A binder to this DUF4376 domain-containing protein from an unclassified Roseivivax had to fit a helical surface where leucine, methionine and aromatic side chains lie among glutamines and charged residues. The chemical problem was to cover the nonpolar groups without stranding the polar ones away from water or a hydrogen-bond partner. Nothing here was measured: every structure and every effect on binding is a computed prediction.

Target sequence: MITVERAPEQKAKAAAQVATDVNARITLERDRRLASGASFNVIGIADPVPLTGRPSDQTVYLALLMQAQALKAALNDTATITLRDGANHIHELTPDQVLQLIGQGQAWFEAVMVTSWAMKDGTAPFEAGPPDDLTDDAHWPPVFPASMAQAAGRFQRATT

Starting sequence of the 63-residue minibinder: MITKEIVKNLGENFFPPKPFEKAYKKFMKKESKKLGKKVKIEEVSLSDFLSFLEDFLKDYYSR

Backbone model:
């Protein structure tokens, strides 16, 4: 064989770099989508409630979740918790409404994360590798409630 | 005050239950070692528990 002594090693380094670059692009698109957030239906509220998902937003949601949990544990179903949504509308939410809203937000967050892992790891539905267009909404969990998601996209529910 | 019931509910309804339970046990073990006694969840400040939750999310979802 008349090749450069390190040809297989150089090819392996190049392939490793390409995989790292794609994974970085997946992470960037994922984090952009997490920060933009999604909207959720809450029983007792007519319009979907938008939540953004920046790290500082997540800290607030954790605090509200703990407050709602404490009220539920105290059997207080009528006290309200103030939440400013992603469109800057103020809501006075019951503990059940907070749990429902934050629970859906966490489920959505997990679905986005799992999607990014499937792209990186080459697991279903990305066995052939990550999509060519990472920005195509069809690859990611919907950002609107299921009835609107059916009208706007083809993803009815993130798999768990 | 953080209670055992709140922790149970978080693991059952809001976070991945197996990774969360594992992380929670590790957190409580670390707190007990730091203080030299078995620490009950009710003795953990809300601030310390929120920090644990933030760390759990960061670590679990950083992959």

The starting design had no reliably predicted placement on the target. Substituting Leu46 to Lys, in binder helix 3, gave a better predicted binder. Lys46 made no consistent contact with the target, so contacts did not explain the gain, although a charged side chain generally tolerates exposure to water better than leucine. This variant became the best design so far.

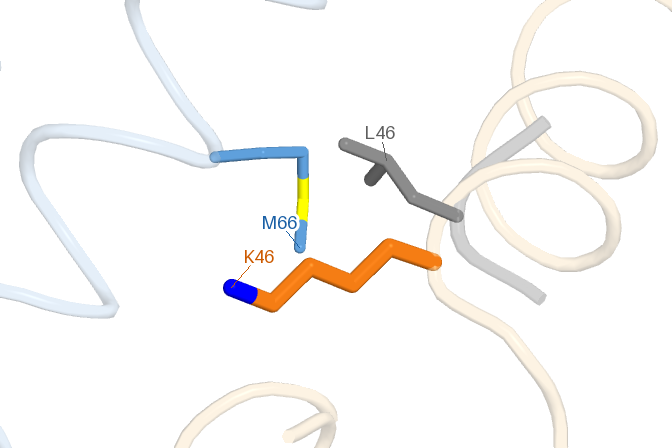
Binder Leu46 to Lys near target Met66, with the old side chain gray, the new one orange and target residues blue, as in all close-ups. In every panel, a dashed line is a polar contact in that particular model; some don't hold up in repeat predictions, and the text doesn't count them.

Changing Leu57 to Gln, also in helix 3, produced a better predicted binder. The leucine had rested against target Leu62, whereas the glutamine hydrogen-bonded to target Gln58 and Gln106. An amide can both donate and accept hydrogen bonds, which probably suited this polar patch enough to offset the lost packing, including that of binder Leu53 on target Leu62. Gln57 was carried forward with Lys46.

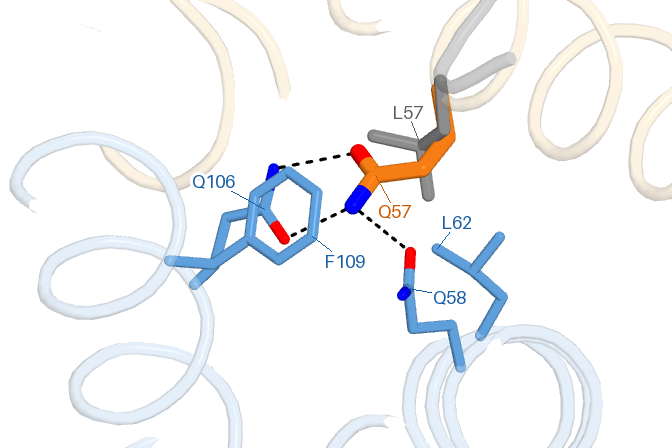
Binder Leu57 to Gln, with target Gln58, Leu62, Gln106 and Phe109.

With Phe49 to Arg in helix 3, the design was a far poorer predicted binder. The phenyl ring had packed against target Met66, and with arginine the complex could no longer be modelled with confidence. A charged guanidinium group was presumably a poor replacement beside the nonpolar methionine. Phe49 stayed.

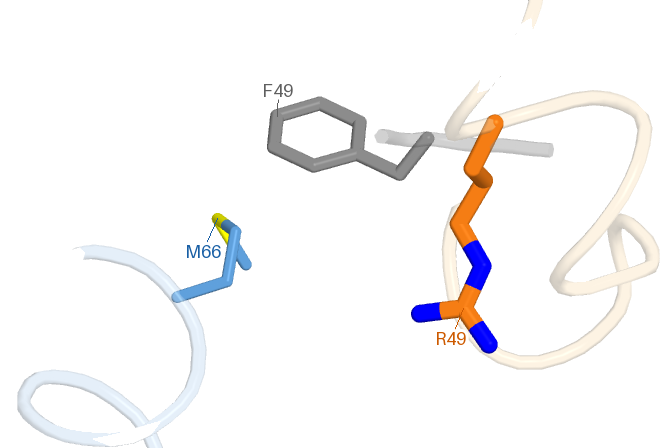
Binder Phe49 to Arg beside target Met66, with the variant overlaid on the earlier design's pose.

Tyr61 to Leu, near the end of helix 3, made a far poorer predicted binder. The tyrosine had lain across target Phe109, Glu110, Met113 and Trp117, and the variant had no dependable binding position. Leucine is hydrophobic but lacks the reach, flat face and hydroxyl of tyrosine, which suggested that nonpolar character alone was insufficient here. The substitution was dropped.

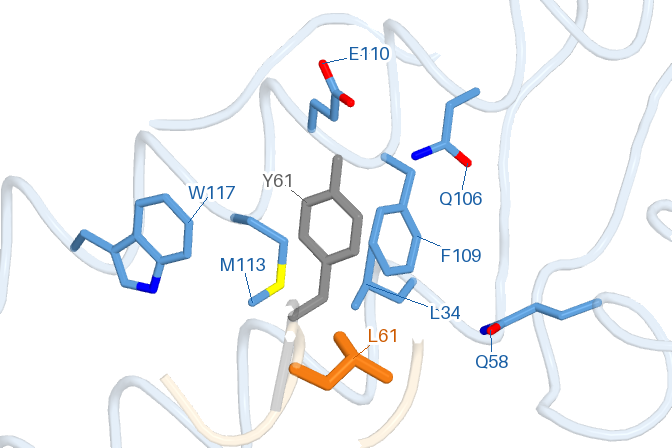
Binder Tyr61 to Leu, with target residues including Phe109, Glu110, Met113 and Trp117.

A variant combining Ile6 to Leu, Leu10 to Val, Phe49 to Tyr and Tyr61 to Pro was a far poorer predicted binder. In helix 1, Ile6 and Leu10 had packed against target Gln69 and Leu65, respectively, while Phe49 had covered target Met66 and Tyr61 the patch around target Trp117. No credible placement remained. Proline removed the aromatic ring and can disrupt a helix, making it a plausible cause, but the four effects could not be separated. None was kept.

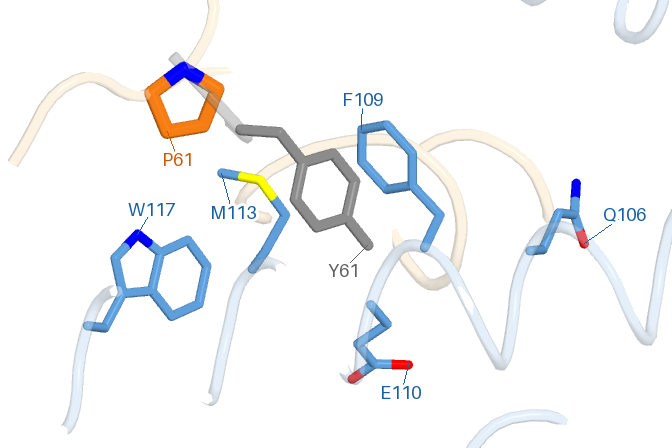
Binder Tyr61 to Pro, with target Gln106, Phe109, Glu110, Met113 and Trp117.

Together, Ile2 to Ser, Ile6 to Val, Phe49 to Ser and Arg63 to Tyr yielded a far poorer predicted binder. Ile2 and Arg63, in the binder's terminal loops, had grazed target Met66 and leaned on target Trp117, respectively. The other two substitutions shortened side chains that had met target Gln69 and Met66. Losing so much nonpolar surface may explain why the variant's position was uncertain, though no single substitution could be blamed. The set was discarded.

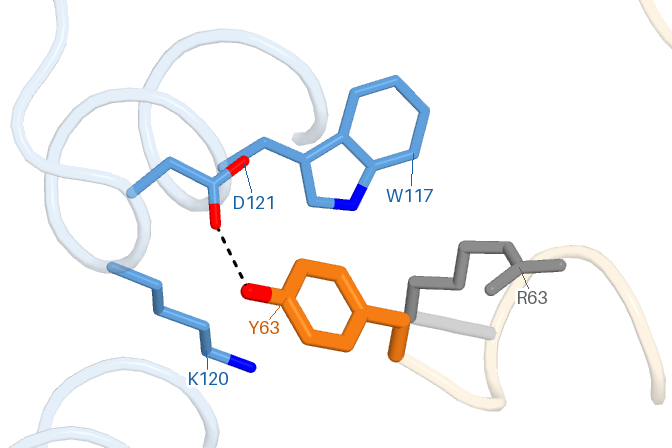
Binder Arg63 to Tyr, with target Trp117, Lys120 and Asp121.

Arg63 to Gln, at the binder's C terminus, left an equally good predicted binder. Packing against target Trp117 gave way to backbone hydrogen bonds with target Trp117 and Lys120. Either the two arrangements were of similar value or this end of the chain contributed little. The best design so far retained Arg63.

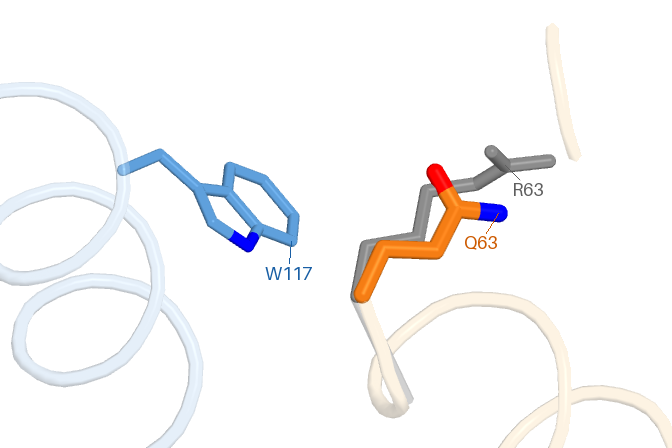
Binder Arg63 to Gln beside target Trp117.

Pairing Phe14 to Tyr in helix 1 with Leu53 to Asp in helix 3 resulted in a far poorer predicted binder. Phe14 had nestled among target Leu62, Leu65, Ile102, Gly103 and Gln106, and Leu53 had packed against target Met66. The variant put a hydroxyl and a carboxylate into these mostly nonpolar surroundings and lost its well-defined placement. The cost of stripping water from either group could have been responsible, and neither was adopted.

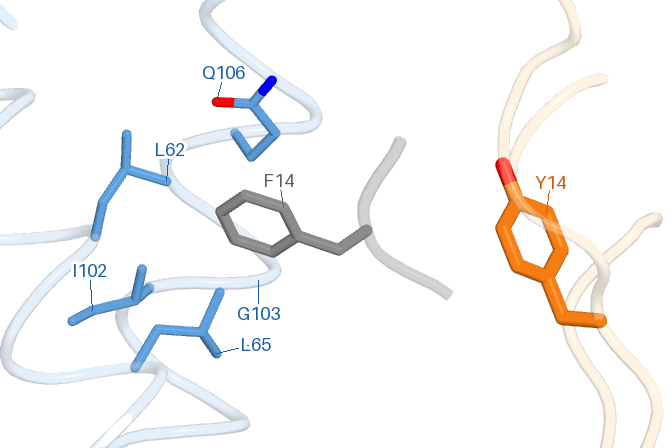
Binder Phe14 to Tyr among target Leu62, Leu65, Ile102, Gly103 and Gln106, with the variant overlaid on the earlier design's pose.

The combination of Asn9 to Asp, Leu53 to Pro, Gln57 to Tyr and Tyr61 to Lys was a far poorer predicted binder. Asn9, in helix 1, had only brushed target Gln69. The other substitutions placed proline within helix 3 opposite target Met66, removed the amide that bonded to target Gln58 and Gln106, and replaced the ring against target Phe109 and Trp117 with a charged chain. Any of these might have accounted for the unresolved binding position, and all four substitutions were set aside.

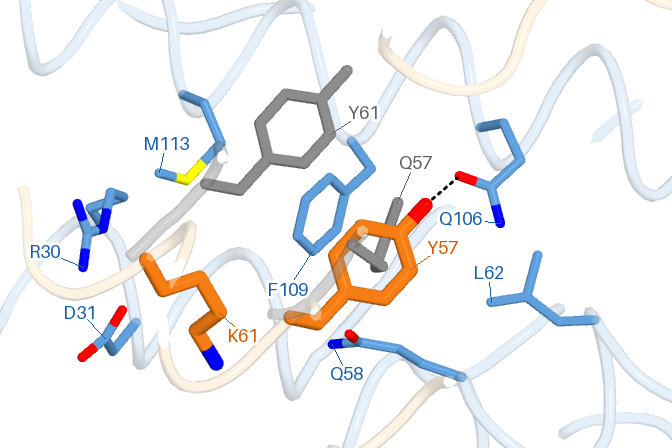
Binder Gln57 to Tyr and Tyr61 to Lys, with target residues including Gln58, Leu62, Gln106, Phe109 and Met113.

After Leu50 to Ile in helix 3, the design was neither a better nor a poorer predicted binder. Leucine had packed against target Leu62 and Ala63, while its isomer touched target Ala63 and Met66. Binder Leu53 regained contact with target Leu62, but binder Gln57 lost its hydrogen bond to target Gln58. These shifts appeared to balance, and Leu50 remained.

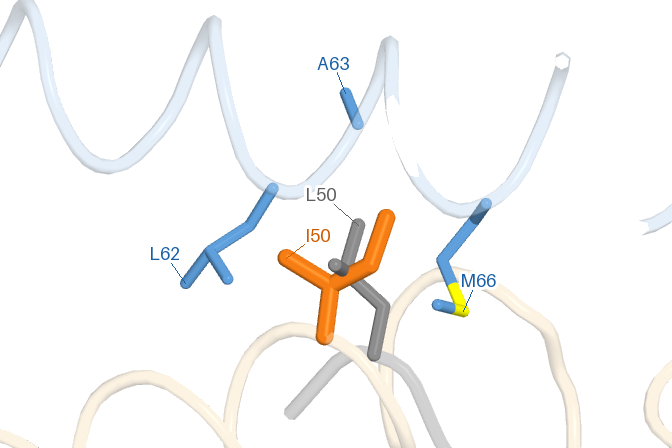
Binder Leu50 to Ile, with target Leu62, Ala63 and Met66.

Glu54 to Met, one helical turn along, gave a comparable predicted binder. Glutamate had made only glancing contact with target Thr59 and Leu62, and methionine packed against both. Added nonpolar contact at this position apparently brought no net benefit, and the substitution was not kept.

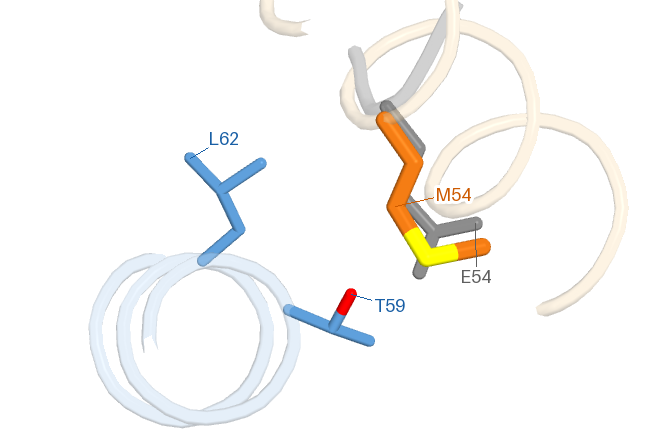
Binder Glu54 to Met, with target Thr59 and Leu62.

Replacing Leu10 with glycine (Leu10 to Gly) in helix 1 left a far poorer predicted binder. The side chain that had packed against target Leu65 was gone, and the complex was no longer reliably defined. Glycine also weakens helices, so both lost packing and a looser fold may have contributed. The best design so far was unchanged.

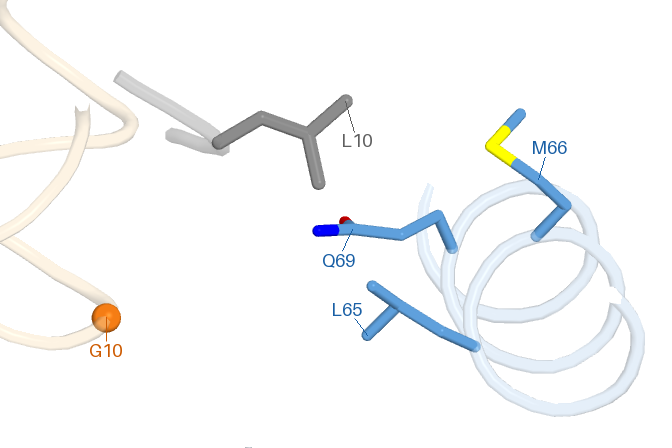
Binder Leu10 to Gly near target Leu65, Met66 and Gln69, with the variant overlaid on the earlier design's pose.

Leu10 to Phe together with Glu54 to Gln made a better predicted binder. Where leucine had reached only target Leu65, the larger ring also covered target Met66 and Gln69. Gln54 turned the marginal contact of glutamate into packing and a hydrogen bond with target Thr59, and binder Lys46 and Leu50 now met target Met66. Fuller nonpolar coverage and a neutral partner for the threonine hydroxyl were both plausible contributors, but neither substitution was tested alone. Both entered the best design so far.

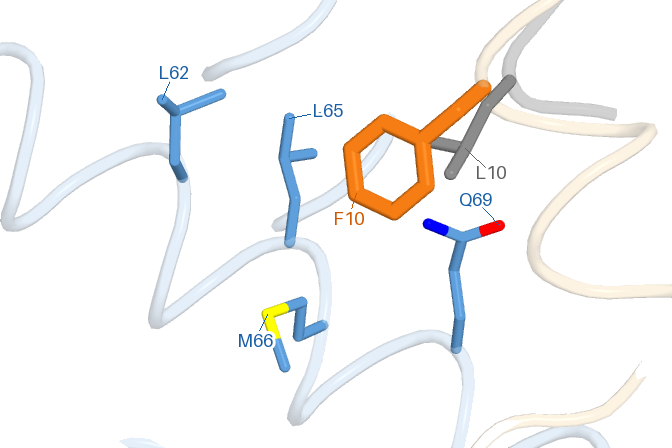
Binder Leu10 to Phe, with target Leu62, Leu65, Met66 and Gln69.

Ser62 to Gly, in the binder's C-terminal loop, gave an essentially unchanged predicted binder. Serine had no lasting contact with the target, and glycine just skimmed target Met113, presumably too lightly to matter. The variant was not taken forward.

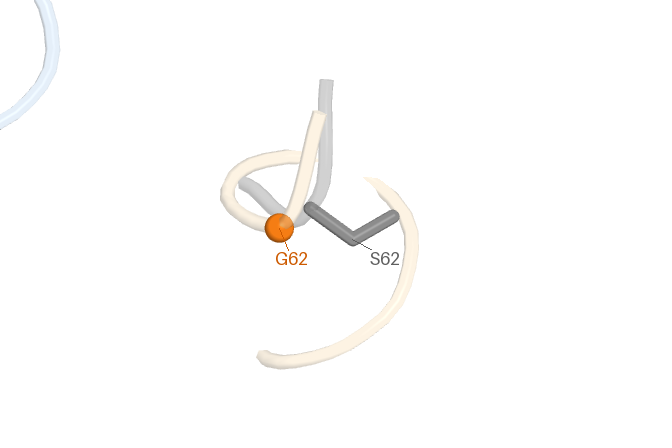
Binder Ser62 to Gly, with no target residue close enough to be drawn.

With Asn13 to Lys in helix 1, the design remained about as good a predicted binder. Asparagine had lightly touched target Phe155 and Ala158, whereas lysine found no regular partner, and binder Phe10 lost its packing on target Gln69. These contacts seemed dispensable, and Asn13 was retained.

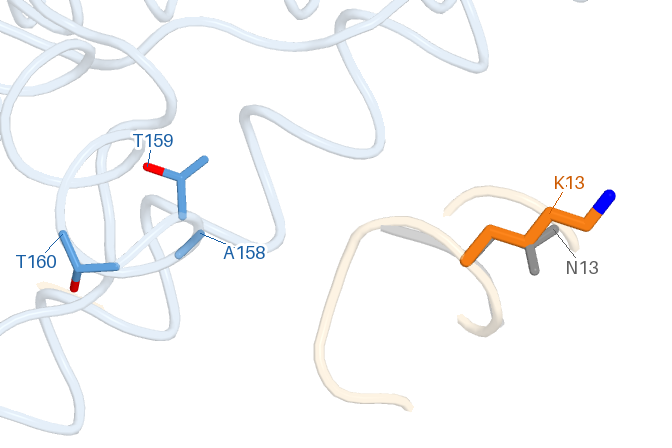
Binder Asn13 to Lys, with target Ala158, Thr159 and Thr160.

A variant carrying Glu31 to Met, Leu35 to Lys, Asp55 to Asn and Ser62 to Gly was a better predicted binder. Binder positions 31 and 35 in helix 2 and position 55 in helix 3 had no persistent target contact before or after, and Gly62 again only skimmed target Met113. Since the glycine alone had made no difference, the gain probably involved the other substitutions, perhaps through the binder's fold or its more positive charge. The contacts offered no explanation. All four were kept.

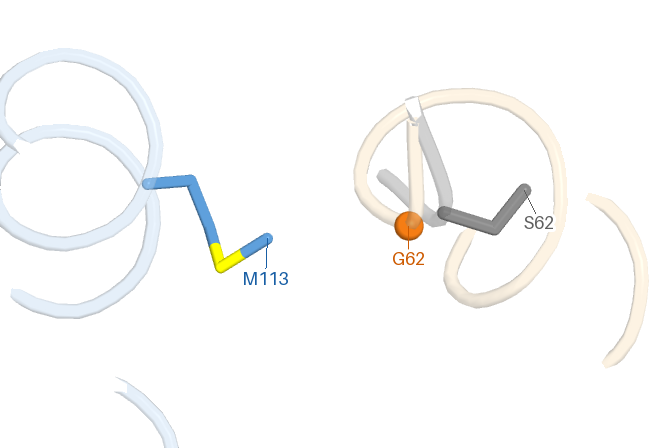
Binder Ser62 to Gly beside target Met113.

That variant was the best overall and a far better predicted binder than the starting design, with a confidently modelled interface. It carried Phe10, Met31, Lys35, Lys46, Gln54, Asn55, Gln57 and Gly62.

Final sequence: MITKEIVKNFGENFFPPKPFEKAYKKFMKKMSKKKGKKVKIEEVSKSDFLSFLQNFQKDYYGR

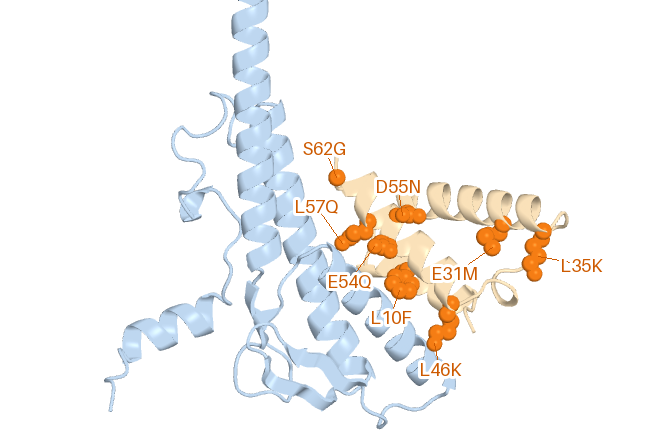
The final complex, with the target pale blue, the binder pale orange and side chains that differ from the start shown as orange spheres.

The predictions favored a nonpolar core presented by binder helices 1 and 3. Binder Phe10 and Phe14 lay against target Leu65, with Phe14 also reaching target Leu99 and Gly103. Binder Phe10, Phe49, Leu50 and Leu53 gathered around target Met66, joined by Lys46, and position 50 accepted isoleucine as well. At binder position 61, the predictions preferred tyrosine to leucine against target Phe109, Glu110, Met113 and Trp117.

Around this core, the favored design matched polar groups with neutral amides: binder Gln57 to target Gln58 and Gln106, binder Gln54 to target Thr59, and binder Asn9 to target Gln69. Of these, only Gln57 was shown to help on its own. Binder positions 13, 62 and 63 tolerated change. The predictions argued against arginine at binder position 49 and against shrinking the side chains at 10 and 61. Less certainly, because they were tried only in combinations, they also disfavored polar groups at 14 and 53 and proline in helix 3.